# Side-chain swaps in a minibinder against a bacterial DUF1667 protein

The starting design is a 78-residue helical minibinder, modelled with its first and third helices lying against a bacterial DUF1667 domain-containing protein.

Target sequence: MKKHEMICIVCPMSCHLEVDLDDQGQVLNVAGNACNRGDVYARKELTNPTRMLTSTVKILGAMYERLPVITSSDIPKGMMFEVMKALAHVEVVAPIKMNEVIIKNVCGLDVDIIASRSMERTH

Starting design: GPSEFAKTFMRFIGEFSEDYSEELEELAKESKKKGELVLEIYEIFAEAEEEMENGYSDEQAFKLFFKFKLTMWELLLN

Folding the sequences together gives this model.
């Protein structure tokens, strides 16, 4: 059994959490949380961490050569490299509107790649 | 000051460097070429930190982020 200390960031209370883990990294107990959200947060971060991805794709006919894109929601942290690879050869044509879906369900995730800004056609 | 997009790019590089150092080290062990690419990534991390401390233009941020993405793609696709 191992103990891990962390801070809950779900609300301004910033509870100091103590998490007990087995040798396989499975969460046995969470203490110090003032509400159930702290328990859920600790279990998720230690067992299924997720992150937003920011990137670019090639765009034709716009003022710039690259279009900023972002994931529509967090992706599993371990999928970061696979999603990066999926974007390597993506090309779009202006105009593109902010929040337009560039890739639906990227890498089989329930997450889209969307434009994080609009780009008008210039040529 | 830099646009929100430039700030987002630089923040992503910074957070990535903190989150994925172990994964980068494992990739660096796979071959001499991957080791060289990871060293280029570390140079990019250092440059990003310097620019965040000293200030940067949108163009500087975009160039650095693009270099980061291209180097990562070369690392991951080989």
């Amino acid at each position: 059994m191992k103990k891990h200390e962390m801070i809950c960031i779900v609300c301004p209370m910033s509870c100091h959490l103590e998490v007990d883990l087995d040798d396989q990294g499975q969460v046995l107990n969470v203490a110090g949380n003032a509400c159930n959200r702290g328990d859920v947060y600790a279990r998720k971060e230690l067992t299924n961490p997720t992150r937003m991805l920011t990137s670019t794709v090639k765009i034709l006919g716009a003022m710039y050569e690259r279009l900023p894109v972002i994931t529509s929601s967090d992706i599993p942290k371990g999928m970061m490299f696979e999603v990066m690879k999926a974007l390597a050869h993506v090309e779009v044509v202006a105009p593109i509107k902010m929040n337009e879906v560039i890739i639906k369900n990227v890498c089989g995730l329930d997450v889209d790649i969307i434009a994080s800004r609009s780009m008008e056609r210039t040529h | 000051g830099p646009s929100e997009f430039a700030k987002t790019f630089m923040r992503f590089i910074g957070e990535f460097s903190e989150d994925y150092s172990e994964e980068l080290e494992e990739l660096a062990k796979e071959s001499k070429k991957k080791g060289e690419l990871v060293l280029e990534i570390y140079e990019i991390f250092a440059e990003a930190e310097e620019e965040m401390e000293n200030g940067y233009s949108d163009e500087q941020a975009f160039k650095l982020f693009f270099k980061f993405k291209l180097t990562m793609w070369e690392l991951l696709l080989n």

Helix 1 lays Phe12, Phe16 and Tyr20 across a hydrophobic patch formed by the target's helical residues Met80, Phe81 and Met84. Helix 3 reaches the same patch with Met72 and Leu76, while its Phe65 and Lys69 face a target strand running from Thr54 to Thr56.

Every structure and binding outcome described here comes from computation rather than experiment. Each design makes one swap in the incumbent, the best design so far, and only an improvement is carried forward.

## 1. Phe5 to Leu

Swapping Phe5 to Leu makes the modelled interaction far weaker. The original ring, early in helix 1, rests against target Arg117. The leucine variant cannot be placed reliably on the target, so there are no new contacts to explain the drop.

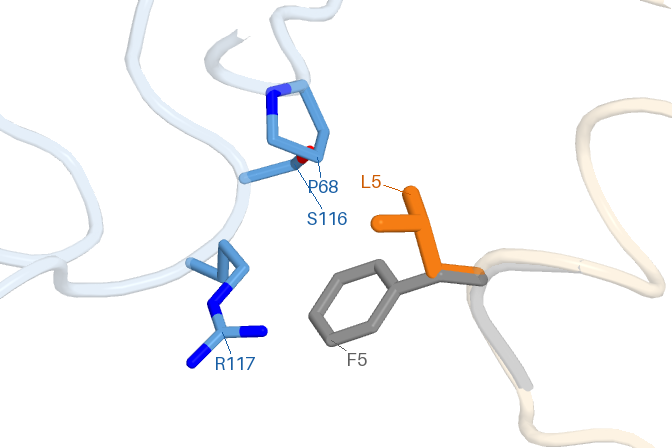
Phe5 to Leu laid onto the earlier design's pose, with the old side chain gray, the new one orange, and target Pro68, Ser116 and Arg117 blue. These views use one predicted model apiece and draw its polar contacts as dashes; some don't hold up in repeat predictions, and the text doesn't count them.

## 2. Lys69 to Thr

With Lys69 changed to Thr, predicted affinity is higher, and this design becomes the incumbent. The lysine in helix 3 lies against target Ser55 and hydrogen-bonds to it, whereas threonine only grazes Ser55 and Thr56. The contacts alone do not explain the gain, but a short, uncharged side chain may be easier to accommodate beside this strand.

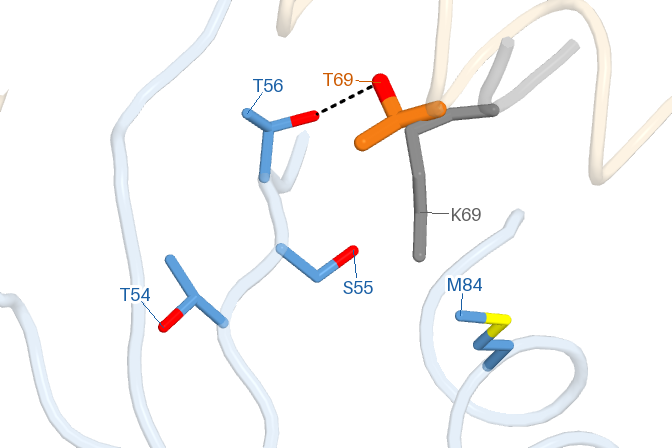
Lys69 to Thr, with target Thr54, Ser55, Thr56 and Met84.

## 3. Tyr20 to Phe

Changing Tyr20 to Phe leaves predicted affinity about the same. Removing the hydroxyl costs a hydrogen bond to the backbone of target Lys77, while the ring still meets Lys77, Met80 and Phe81. That bond appears to add little.

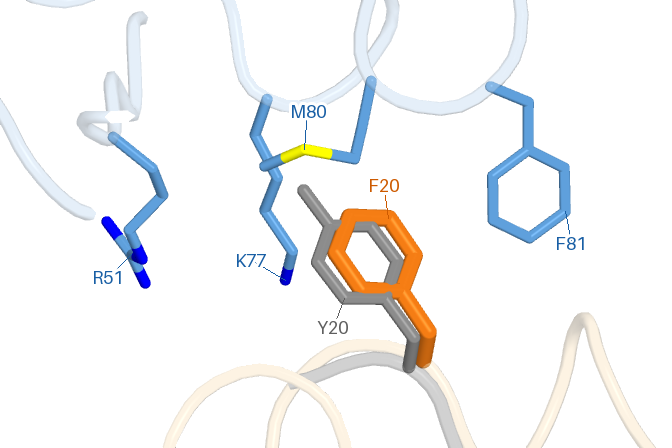
Tyr20 to Phe, near target Lys77, Met80 and Phe81.

## 4. Asp19 to Met

The modelled interaction gets weaker when Asp19 goes to Met, so aspartate stays. From helix 1, it forms a salt bridge with target Arg51. Methionine keeps a backbone hydrogen bond to target Lys77 and touches both basic residues, but it offers arginine no charged or strongly polar partner, which probably accounts for the loss.

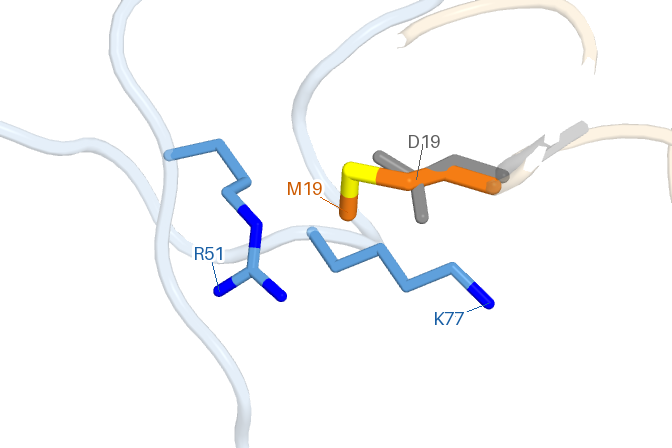
Asp19 to Met, with target Arg51 and Lys77.

## 5. Trp73 to Met

Swapping Trp73 to Met strengthens the modelled interaction, and Met73 joins Thr69 in the incumbent. Tryptophan, late in helix 3, contacts target Arg66, Leu87 and Ala88 and hydrogen-bonds to the backbone of Met84. Methionine keeps only the nonpolar contacts with Leu87 and Ala88.

Elsewhere, binder Phe5 gains contact with target Pro68, Phe66 with target Tyr64, and Thr69 with target Thr56, while Phe12 loses target Met84. The slimmer, more flexible side chain may let the binder settle better as a whole.

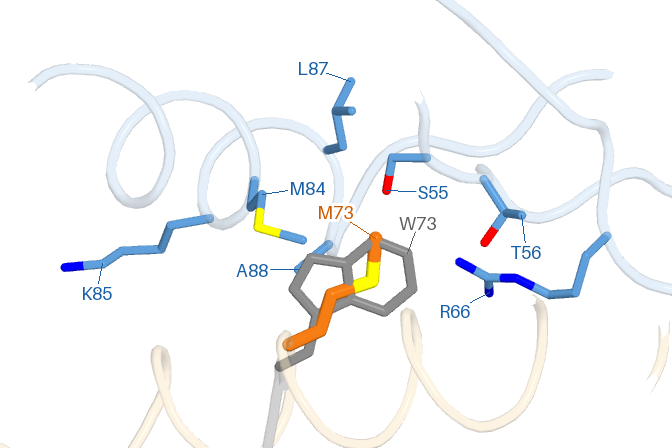
Trp73 to Met, among target Arg66, Met84, Leu87 and Ala88.

## 6. Leu70 to Met

Predicted affinity holds steady when Leu70 goes to Met. Either side chain reaches from helix 3 to target Arg66, so this exchange between nonpolar residues of similar size seems to offer nothing new.

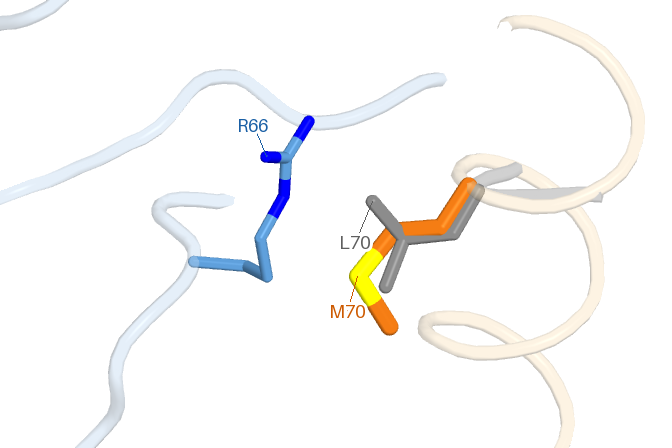
Leu70 to Met, beside target Arg66.

## 7. Phe65 to Gln

Changing Phe65 to Gln has little effect on the modelled interaction. The ring covers target Thr54, Ser55 and Thr56, while glutamine touches Thr56 and hydrogen-bonds to the backbone of Ser55. Other binder residues gain and lose contacts around target Pro68 and Met84. A polar bond may roughly compensate for aromatic packing on this strand.

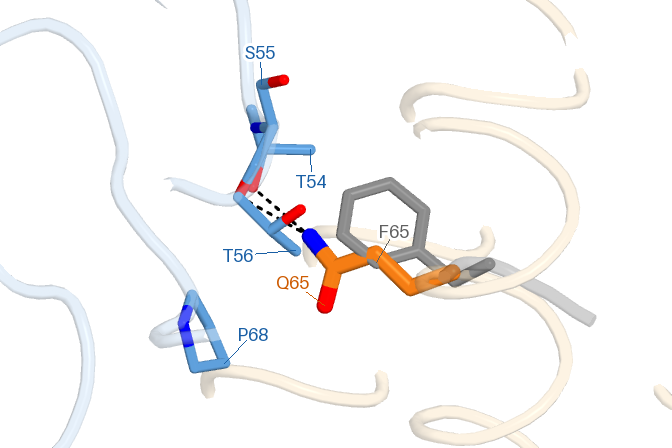
Phe65 to Gln, with target Thr54, Ser55, Thr56 and Pro68.

## 8. Met72 to Phe

The swap of Met72 to Phe brings no real change in predicted affinity. Both residues sit against target Phe81 and Met84, and on helix 1, contact with Met84 passes from binder Phe16 to Phe12. The patch apparently has room for a ring without rewarding it.

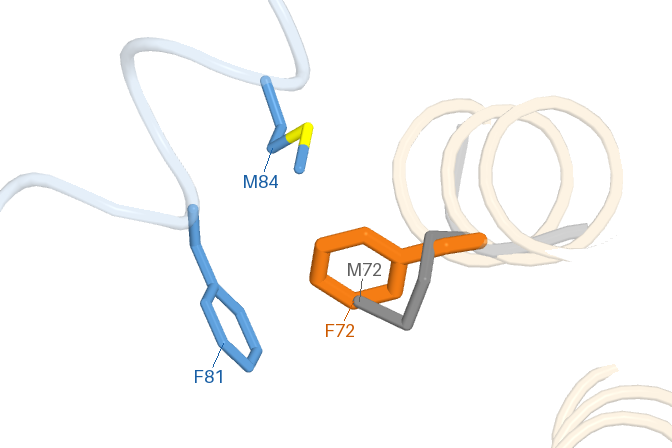
Met72 to Phe, next to target Phe81 and Met84.

## 9. Thr69 to Ser

With Thr69 swapped to Ser, the modelled interaction is about as strong as before, and threonine stays. In the incumbent, threonine contacts target Ser55 and Thr56 and hydrogen-bonds to Thr56. Serine bonds to both, including the backbone of Thr56. Since the extra bonds bring no benefit, small size may matter more here.

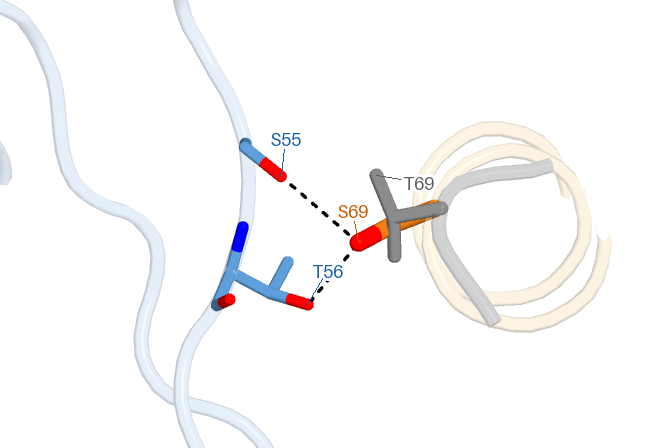
Thr69 to Ser, beside target Ser55 and Thr56.

## 10. Leu76 to Arg

Predicted affinity is far lower after Leu76 is changed to Arg. Leucine, near the end of helix 3, nestles among target Phe81, Met84 and Lys85. The variant yields no dependable bound arrangement, so its contacts are unknown. A likely cause is the placement of a long, positively charged side chain on a hydrophobic patch next to a lysine.

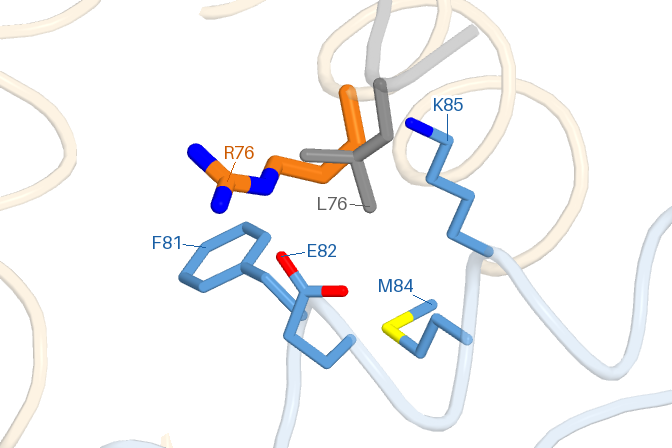
Leu76 to Arg, with target Phe81, Glu82, Met84 and Lys85.

## 11. Glu59 to Met

Swapping Glu59 to Met leaves the modelled interaction essentially unchanged. Whichever residue occupies this helix 3 position only brushes Tyr64 in a target loop, so it is probably too peripheral for the lost charge to matter.

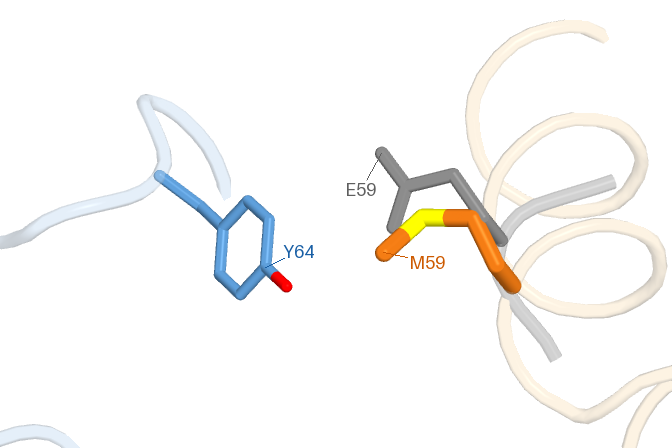
Glu59 to Met, near target Tyr64.

## 12. Phe5 to Asn

When Phe5 goes to Asn, predicted affinity stays level. The ring's contacts with target Pro68, Ser116 and Arg117 give way to a hydrogen bond with the backbone of Ser116, and binder Phe12 picks up target Met52 and Met84.

A ring therefore seems dispensable here, despite the leucine result. Asparagine may compensate with a bond that leucine cannot make, but leucine was tested before the swaps at 69 and 73, so the comparison is imperfect.

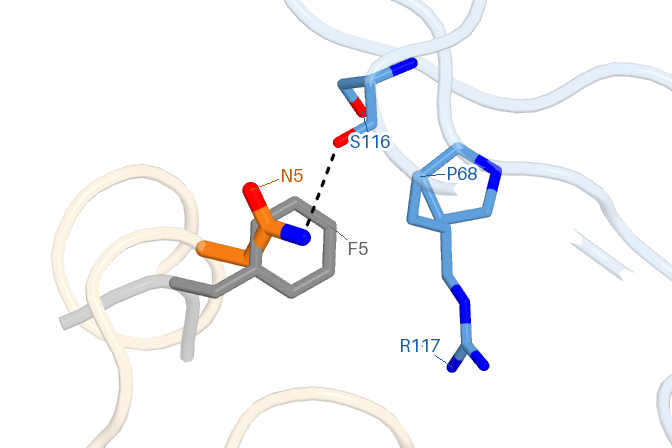
Phe5 to Asn, with target Pro68, Ser116 and Arg117.

## 13. Glu23 to Phe

Changing Glu23 to Phe weakens the modelled interaction. Both side chains reach from helix 1 to target Phe81, and binder Asp19 even gains a salt bridge with target Lys77, so the contacts do not explain the decline. Glutamate's charge may simply suit the neighborhood of that lysine better than a bulky ring does.

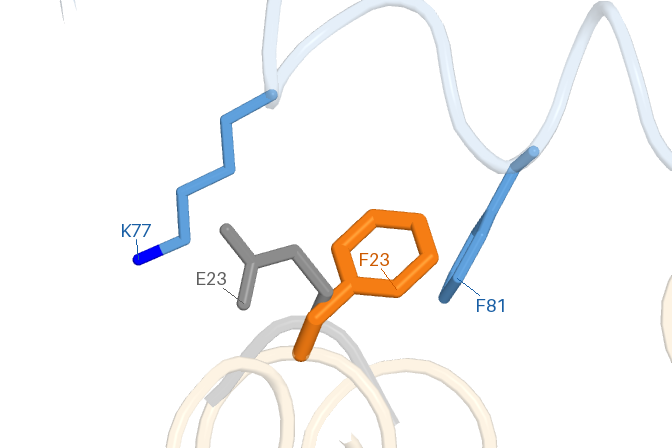
Glu23 to Phe, beside target Lys77 and Phe81.

## 14. Asp19 to Ser

Asp19 to Ser makes little difference to predicted affinity. Serine replaces the salt bridge to target Arg51 with a hydrogen bond and keeps the backbone bond to target Lys77, which now forms a salt bridge with binder Glu23. Set beside the methionine result, this suggests that a polar partner for Arg51 is enough, even without a charge.

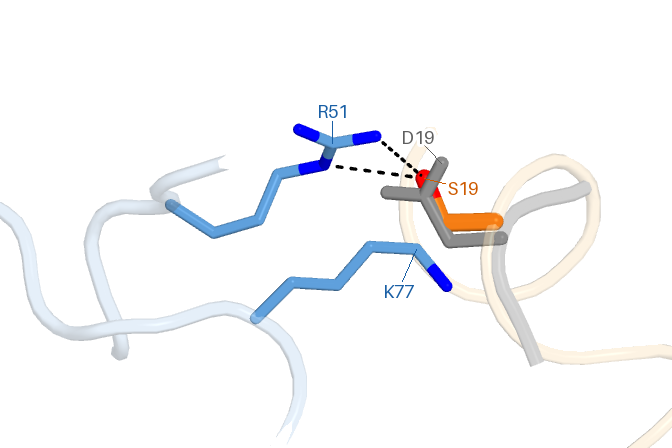
Asp19 to Ser, near target Arg51 and Lys77.

## 15. Phe66 to Trp

The modelled interaction is much the same with Phe66 changed to Trp. The larger ring on helix 3 retains target Tyr64 and Arg66 and trades Thr56 for Glu65. It seems to shift the contact without improving it.

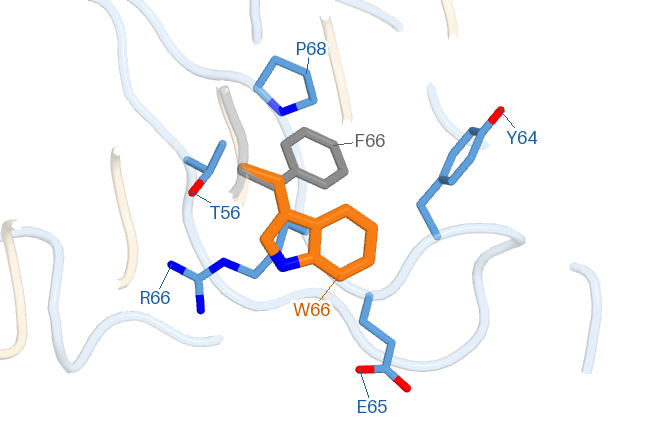
Phe66 to Trp, among target Thr56, Tyr64, Glu65 and Arg66.

## 16. Phe9 to Tyr

Swapping Phe9 to Tyr gives comparable predicted affinity. Phenylalanine in helix 1 leans on target Pro68, while tyrosine only skims Thr54, Pro68, Ser116 and Arg117. Binder Phe5 loses some contacts, but Phe62 reaches target Arg117 and Phe66 trades target Arg66 for Pro68, so the changes may cancel.

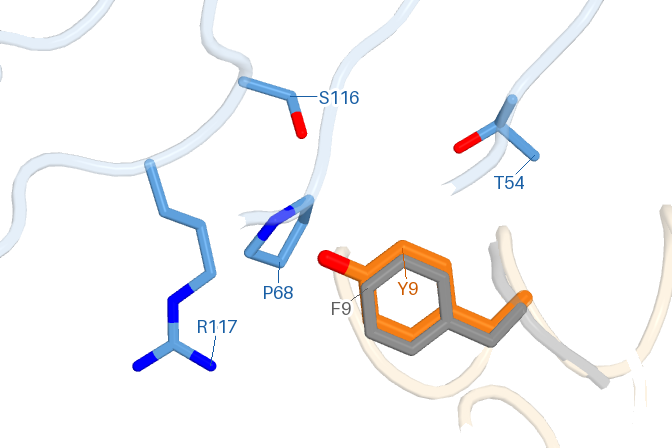
Phe9 to Tyr, with target Thr54, Pro68, Ser116 and Arg117.

## 17. Met72 to Ile

Predicted affinity hardly moves when Met72 goes to Ile. The shorter, branched side chain keeps target Met84 but loses Phe81. With methionine, phenylalanine and isoleucine all faring alike, this position appears tolerant of different hydrophobic shapes.

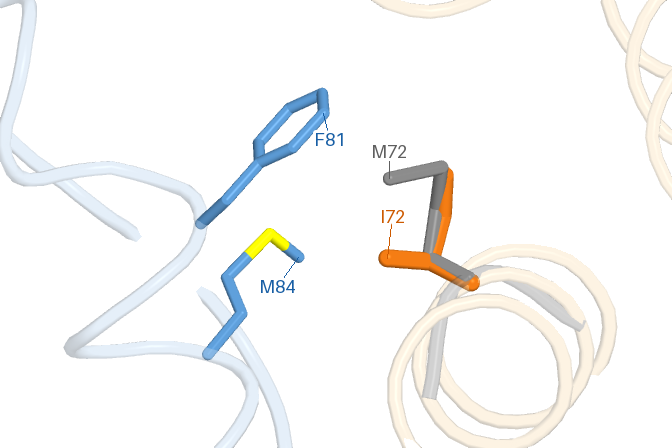
Met72 to Ile, beside target Phe81 and Met84.

## 18. Phe12 to Tyr

Changing Phe12 to Tyr leaves the modelled interaction at about the same strength. Phenylalanine contacts target Leu53, Thr54 and Met80. Tyrosine keeps only Thr54 and adds a hydrogen bond to its backbone, which may offset the lost nonpolar contact.

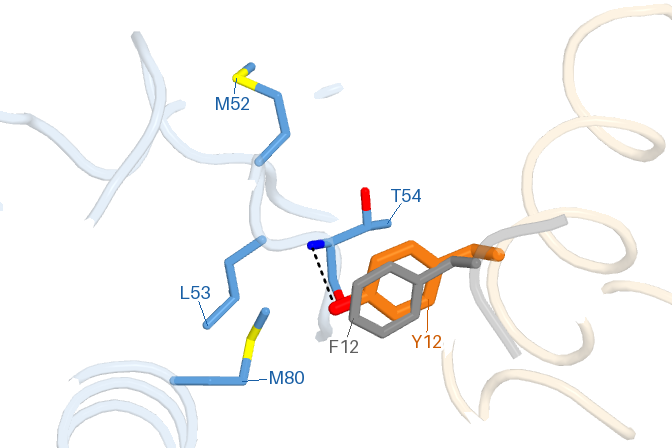
Phe12 to Tyr, among target Met52, Leu53, Thr54 and Met80.

## 19. Tyr20 to Gln

With Tyr20 swapped to Gln, predicted affinity is again similar. Glutamine still meets target Phe81 but gives up Met80 and Lys77, including the backbone hydrogen bond. Together with the phenylalanine variant, this suggests that neither the hydroxyl nor the ring is essential.

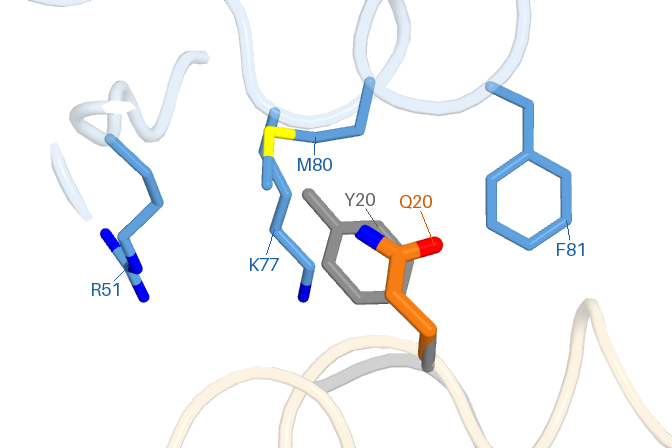
Tyr20 to Gln, with target Lys77, Met80 and Phe81.

## The final design and what the target wants

The best design carries Lys69 to Thr and Trp73 to Met. Its predicted affinity is far higher than that of the start, and its interface is modelled with confidence.

Final design: GPSEFAKTFMRFIGEFSEDYSEELEELAKESKKKGELVLEIYEIFAEAEEEMENGYSDEQAFKLFFKFTLTMMELLLN

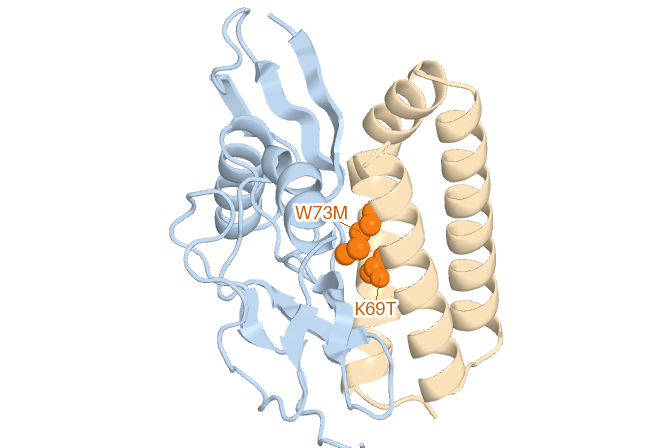
The final complex, with the target pale blue, the binder pale orange, and the changed side chains Thr69 and Met73 as orange spheres.

The predictions favor a binder that covers the target's Met80, Phe81 and Met84 with hydrophobic side chains, here Phe12, Phe16, Met72 and Leu76. Position 72 accepts several nonpolar shapes and position 12 accepts tyrosine, while Phe16 is untested. Along helix 3, they favor methionine over tryptophan at 73, facing target Leu87 and Ala88, and a small hydroxyl-bearing residue at 69, facing target Ser55 and Thr56. Binder position 19 does best with a polar partner for target Arg51, either aspartate or serine.

Binder positions 9, 20, 59, 65, 66 and 70 tolerate the swaps tried, each made singly, and extra hydrogen bonds or larger rings bring no automatic gain. The modelled results argue against arginine at 76, methionine at 19 and phenylalanine at 23, and against leucine at 5, at least in the starting design.